# Antibody Fv design against a PEGA domain-containing protein from Pseudomonadota

Target sequence: MEYVKITFPTNRLVYIDGEQNGCTNEVLRVDAGSHIFELGNLENYRPSSRKVLVQDTTVLEPLEIAFYRKDA

Starting Fv, with each chain numbered sequentially: VH: QVQLVQSGAEVKKPGASVKVSCKASGYTSTNYLMHWVRQAPGQGLEWMGWIYFDRGTTNYTQMFQGRVTMTRDTSISTAYMEVSRLRSDDTAVYYCARDQGEVIVSHYFPVWGKGTTVTVSS VL: QSALTQPPSASGSPGQSVTISCTGTSSDVVDFDLVSWYQQHPGKAPKLMIYEASKRASGVPDRFSGSKSGNTASLTVSGLQAEDEADYYCSSKLEGLKYVFGGGTKLTVL

Here is the predicted structure of the unmutated complex.
């Protein structure tokens, strides 16, 4: 069991491998291995999605995966 | 040079299942989405779903949820798409297509198989 | 019904320009930065022409161009040639890493 924190300036839905799973700026649980991360709602963020290998994490040291505003 | 080689044409009766294969050649990464797209005679392209080749996770359009199963065998670089409980309106050409397999999903399909014709008739 | 609407047909004479539209419906969120365009000749697989709204795929002539404005993407084919007679589809991403194609446009070169 691995831990990720998807970061974005606001709280947005998170999709992991196309399935809704929690929100940005929270520590989320995910299985080890490669995953595709993206946000929900408005398409005003970049990149549109990220393929990330998740391994060697803890709840206290989650893997941080950043998304940014397109208009910034 | 990446190529997608699909299995041959199939003729099935209503209620049967069909399993189409798509072998990727000239390619070593498993970090890509393999999409399946169908096209009924005289009609447009219809996205069915994808399989994440590395992880084996799938995502299907709602219309096909419960009738389609996408799988893969990484040892032979082959993706499979199976449709169960076939109906006559499942008659179509079934294409495999893939993204570019990078750190960001490309959201477009630069590589296509030639298609597999599936005919469902009684 | 598709989240992307295209006119069913378009036509032009050799040497002219034709623009094919691809318009989102109000019921679905389409990312028009991610629209791609495909050309399909009869009996052939689709071929990627334009990706990310305006970028040409490798080997595609610069007389094919893409653009977007508001809730509409456009494919423009200038200097029409007989070989451009084909079906054209737009596509984009939907929420949840799902995808959609427009209904297609049959382009006729007169």
């Amino acid at each position: 069991m691995e831990y990720v924190k998807i970061t974005f300036p606001t709280n947005r839905l998170v999709y992991i491998d196309g399935e809704q799973n929690g929100c940005t700026n929270e520590v989320l649980r995910v299985d080890a291995g490669s995953h595709i991360f993206e946000l929900g709602n408005l398409e005003n963020y970049r990149p549109s999605s990220r393929k990330v290998l998740v391994q060697d994490t803890t709840v206290l040291e989650p893997l941080e995966i950043a998304f940014y505003r397109k208009d910034a | 040079q990446v190529q997608l080689v699909q299995s041959g044409a199939e003729v099935k009766k209503p209620g049967a299942s069909v399993k189409v294969s798509c072998k990727a050649s000239g390619y070593t990464s498993t970090n890509y989405l393999m999409h399946w797209v169908r096209q009924a005679p005289g009609q447009g392209l219809e996205w069915m779903g994808w399989i994440y080749f590395d992880r084996g996770t799938t995502n299907y359009t709602q219309m096909f949820q419960g009738r389609v199963t996408m799988t893969r065998d990484t040892s032979i670089s082959t993706a499979y798409m199976e449709v169960s409980r076939l109906r006559s309106d499942d008659t179509a050409v079934y294409y495999c297509a893939r993204d570019q397999g990078e750190v960001i999903v490309s959201h477009y399909f630069p590589v296509w198989g030639k298609g597999t014709t599936v005919t469902v008739s009684s | 019904q598709s989240a992307l609407t295209q006119p069913p047909s378009a036509s032009g004479s050799p040497g002219q320009s034709v623009t094919i539209s691809c318009t989102g419906t109000s019921s679905d969120v389409v990312d028009f930065d991610l629209v791609s365009w495909y050309q399909q000749h009869p009996g052939k697989a689709p071929k990627l022409m334009i990706y990310e709204a305006s970028k040409r795929a490798s080997g595609v002539p610069d007389r094919f161009s893409g653009s977007k404005s508001g809730n509409t993407a456009s494919l423009t084919v200038s200097g029409l040639q007989a070989e451009d007679e084909a079906d054209y589809y737009c596509s984009s991403k939907l929420e949840g890493l799902k995808y959609v194609f427009g209904g297609g446009t049959k382009l006729t070169v007169l």

All structures and binding effects described here are computed, not measured.

## CDR-H2 and the light-chain contacts

The first mutant pairs H:Y52G with L:E95Q (H: and L: mark the heavy and light chains; target residues have no prefix). In the starting baseline, H:Y52 lies against S34, H35 and I36, while L:E95 hydrogen-bonds to Y15 and the N41 backbone. Predicted affinity falls sharply, and no reliable binding mode emerges. Losing the aromatic ring is a plausible cause, though the swaps are not separated.

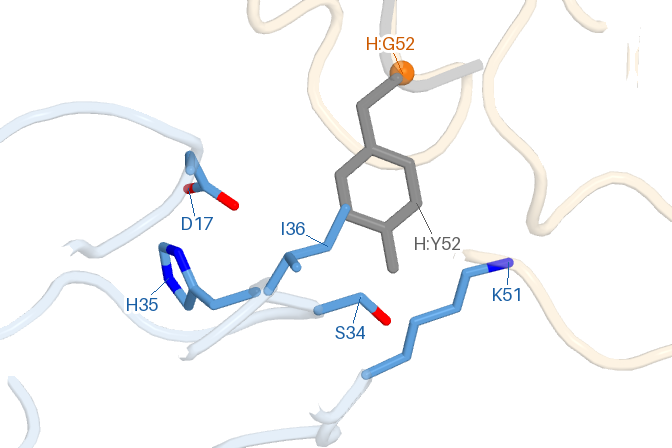
H:Y52G overlaid on the baseline pose near S34, H35 and I36, with the old side chain gray, the new one orange and target residues blue. In every panel, a dashed line is a polar contact in that particular model; the text follows the consensus of the predictions, so the two can differ.

H:N59L and L:G96Y replace residues that graze G18 and, for the glycine, Y15 and E38. The predicted effect is negative. The leucine finds no stable partner. The tyrosine packs and hydrogen-bonds with Y15, but L:E95 loses its own bond there and H:W50 leaves D17, suggesting that added bulk displaces existing contacts.

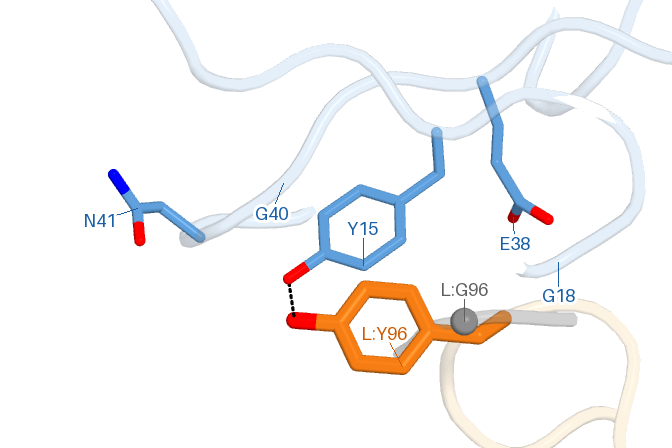
L:G96Y beside Y15, G18 and E38.

Next come H:L33F, H:D99S, L:D31N and L:D33S. The leucine touches I36, H:D99 forms a salt bridge with K51, and both light-chain aspartates pair with K70, although L:D31 also sits near the like-charged E43. The set is computed to be strongly unfavorable. It has no dependable pose, probably because three acidic partners for the target's lysines vanish together.

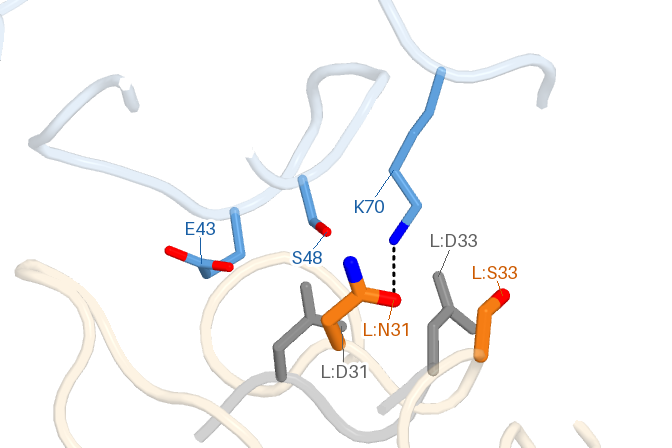
L:D31N and L:D33S near E43, S48 and K70.

## CDR-H3 and the surrounding loops

H:I104S removes a hydrophobic side chain that rests on P47. This mutant comes out ahead in the prediction and becomes the baseline. The serine only brushes S49 and K51, and H:V105 and H:H107 each lose a contact, so the contacts do not explain the gain.

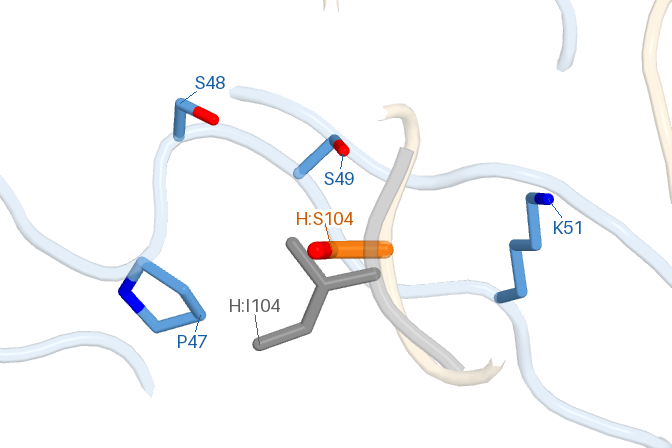
H:I104S near P47, S49 and K51.

H:Y52R, L:V29F, L:K93W and L:E95W alter the tyrosine on S34–I36, a valine grazing L42, the lysine paired with E38 and the glutamate bonded to Y15. Together they are predicted to be highly deleterious, and the complex cannot be placed with confidence. Three large aromatics may crowd the light-chain side while erasing its polar contacts.

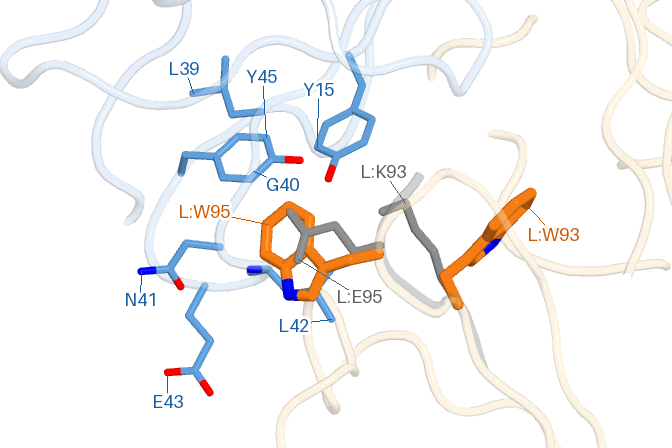
L:E95W and L:K93W overlaid on the baseline pose near Y15, G40, L42 and E43.

Another mutant combines H:Y52D, H:R55N, H:S104I and L:D28E. Beside the tyrosine's patch, H:R55 forms salt bridges with D17 and D31 and hydrogen bonds with H35 and the A32 backbone; H:S104 and L:D28 make only glancing contact. It finishes far behind in the prediction. H:D52 pairs with K51, which loses its bonds to H:N31, H:D99 and H:G101. H:N55 bonds to the S34 backbone, H:I104 returns to P47, and L:E28 has no lasting contact. The new aspartate may divert K51 while leaving the ring's patch uncovered.

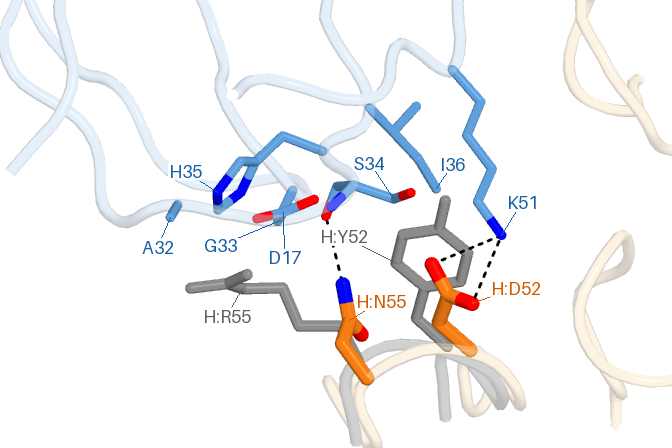
H:R55N and H:Y52D among D17, S34, H35, I36 and K51.

H:S104F and H:V105A change the lightly engaged serine and a valine that packs on I36 and bonds through its backbone to S49. Predicted affinity rises, and both swaps are carried forward. The phenylalanine lies on P47 and R50, while the alanine just reaches K51. New hydrogen bonds link H:S106 to S49 and the H:E102 backbone to K51, the latter replacing one from H:G101. The smaller residue at H:105 may let the loop settle differently.

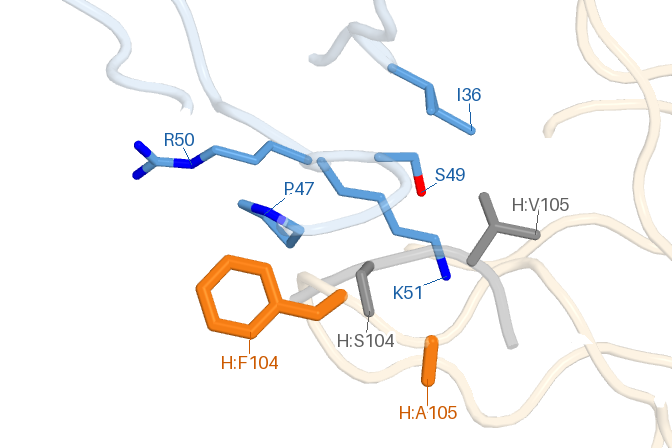
H:S104F and H:V105A near I36, P47, S49, R50 and K51.

H:R55N, at the arginine bridging D17 and D31, is now paired with H:A105V, at the alanine skimming K51. The predicted effect is strongly negative. The asparagine bonds to D17 and the S34 backbone. The valine regains I36, S49 and K51, but the recent H:E102 and H:S106 bonds disappear, as though the loop has reverted.

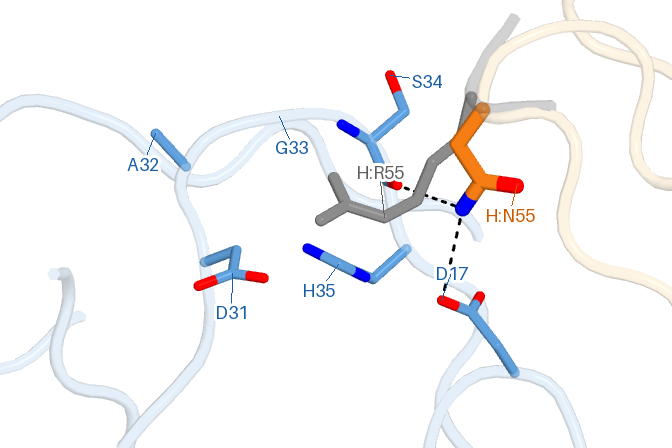
H:R55N near D17, D31, S34 and H35.

The same alanine is swapped in H:A105V with H:V103E, where the old valine shares a backbone hydrogen bond with K51. Again, predicted affinity falls steeply. The glutamate keeps that bond without adding a salt bridge, H:V105 resumes its earlier contacts, and H:R55 loses D17. As the swap common to both mutants, H:A105V is the likely culprit.

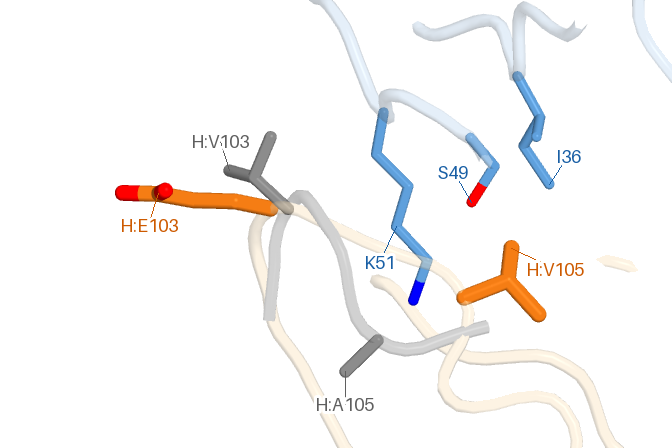
H:A105V and H:V103E beside I36, S49 and K51.

H:F104S alone takes the ring off P47 and R50. It is predicted to be neutral, and the baseline keeps phenylalanine. Serine still touches P47, so the ring appears dispensable. This mutant differs from the earlier H:S104 baseline only by H:V105A, which points to the alanine as the source of the gain from H:S104F with H:V105A.

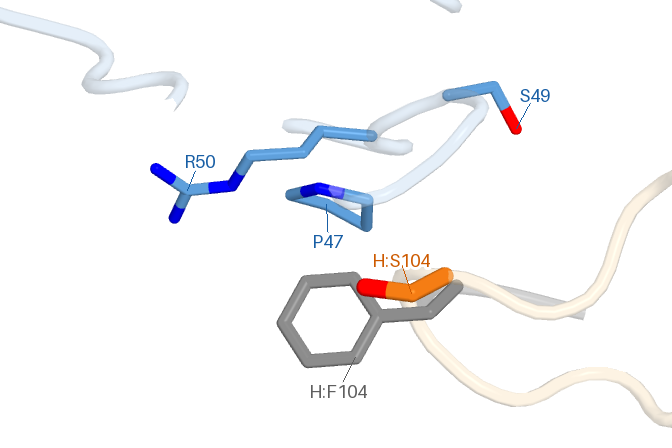
H:F104S near P47, S49 and R50.

The next mutant joins H:R55N, H:Q100T, H:V103E and H:F104S. It replaces the arginine on D17 and D31, a glutamine with no consistent contact, the valine backbone-bonded to K51 and the ring on P47 and R50. The combination is computed to be favorable, and all four swaps enter the baseline. H:E103 now forms a salt bridge with R50 and packs on R50 and K51. H:N55 bonds to D17 and the S34 backbone, H:S104 touches P47, and H:T100 stays unengaged. H:Y52 also reaches K51. The new charge pair may help, but no swap can be credited alone.

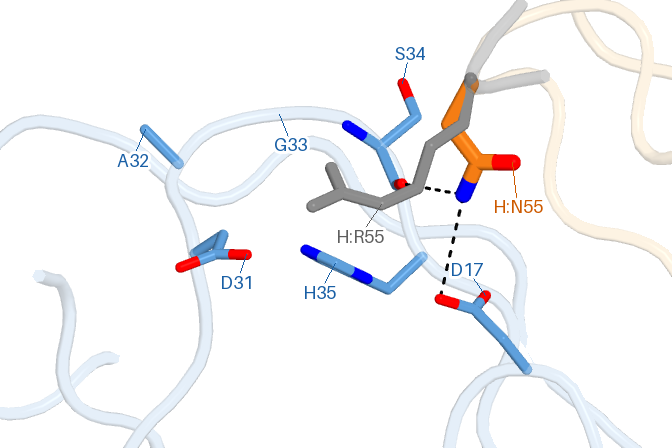
H:R55N beside D17, D31, S34 and H35.

## The K51 flank and CDR-L3

H:Y52M and H:E103D modify the ring spanning S34–I36 and K51 and the glutamate paired with R50. Predicted affinity falls. Methionine still covers S34–I36, and aspartate keeps the salt bridge and adds a bond to the K51 backbone. Neither packs on K51, however, which may account for the loss.

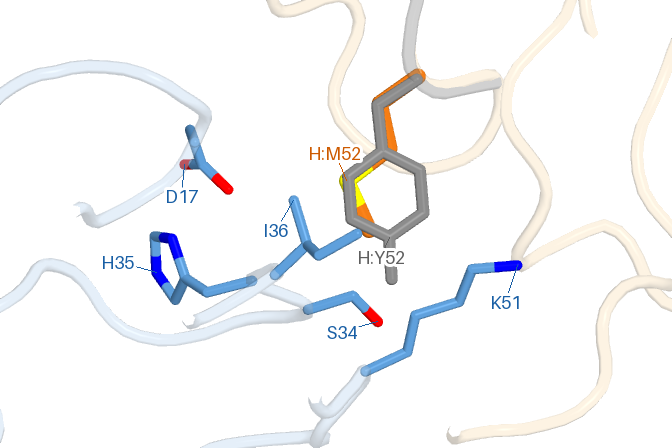
H:Y52M near S34, H35, I36 and K51.

L:L94I and L:G96K replace a leucine grazing E38 and L42 and a glycine whose backbone bonds to E38. The pair is predicted to be deleterious. The isoleucine brushes only E38, and the lysine keeps the backbone bond and packs on Y15. Elsewhere, H:H107 and L:L34 lose S48, and L:D31 approaches the like-charged E43, which gains a salt bridge to L:K93. A side chain at L:96 may shift the light chain's fit.

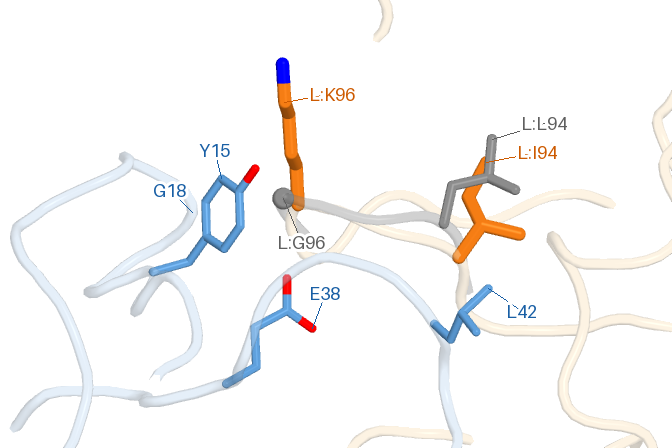
L:G96K and L:L94I near Y15, E38 and L42.

H:Y52F removes the hydroxyl from the ring on S34–I36 and K51, alongside L:L94I at the leucine near E38 and L42. Predicted affinity is essentially unchanged, so the baseline stays. Both residues keep their contacts, suggesting that the ring matters more than its hydroxyl and that L:G96K caused the preceding loss.

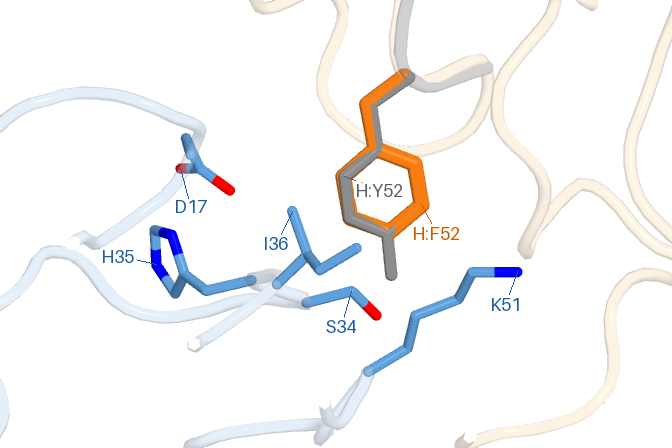
H:Y52F against S34, H35, I36 and K51.

H:Y32N and L:K93L change a tyrosine at the edge of K51 and a lysine that pairs with E38 and bonds to the S48 backbone. The mutant comes out far behind in the prediction, with no credible pose. Leucine can make neither polar bond, a likely reason, though H:Y32N may contribute.

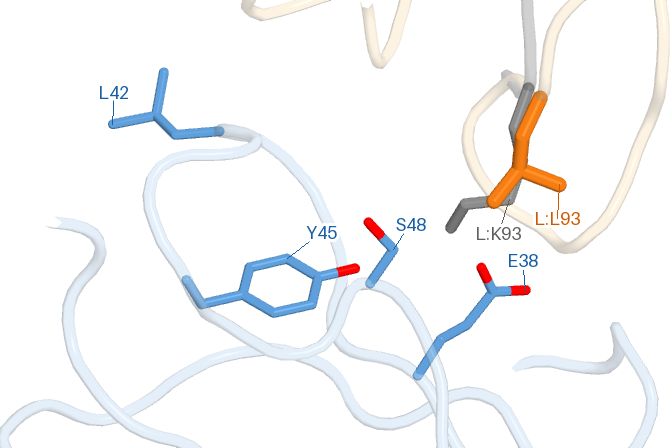
L:K93L near E38, L42, Y45 and S48.

## The resulting interface

The best design carries H:R55N, H:Q100T, H:V103E, H:I104S and H:V105A, with the light chain unchanged. Its modelled interface is confident, and its predicted binding is far better than that of the start.

Final sequence: VH: QVQLVQSGAEVKKPGASVKVSCKASGYTSTNYLMHWVRQAPGQGLEWMGWIYFDNGTTNYTQMFQGRVTMTRDTSISTAYMEVSRLRSDDTAVYYCARDTGEESASHYFPVWGKGTTVTVSS VL: QSALTQPPSASGSPGQSVTISCTGTSSDVVDFDLVSWYQQHPGKAPKLMIYEASKRASGVPDRFSGSKSGNTASLTVSGLQAEDEADYYCSSKLEGLKYVFGGGTKLTVL

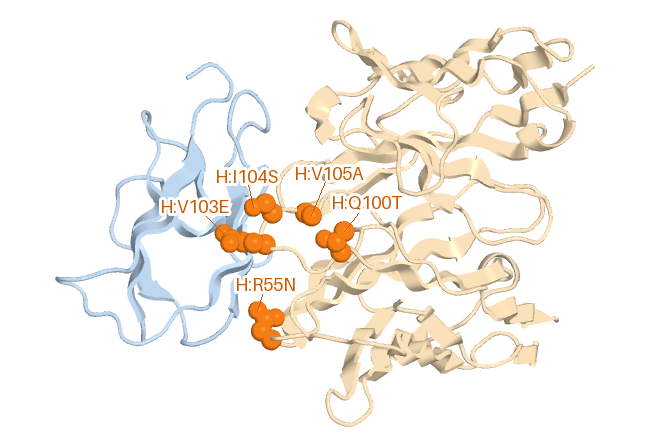
The final complex, with the target pale blue, the binder pale orange and side chains that differ from the start as orange spheres.

The predictions favor an aromatic ring at H:52 over S34–I36 and K51, and a small alanine at H:105, with H:E102 and H:E103 making backbone bonds to K51. Serine and phenylalanine both suit H:104, while asparagine at H:55 can serve D17 and S34. Complementary charges appear to carry much of the rest: H:D99 for K51, H:E103 for R50, L:D31 and L:D33 for K70, and L:K93 for E38, with L:E95 hydrogen-bonding to Y15.

The predictions argue against restoring valine at H:105, placing a large residue at L:96, replacing the H:52 ring with a nonaromatic residue, or stripping the charged partners. Most of these cautions rest on combined swaps, so the contribution of each position remains an inference.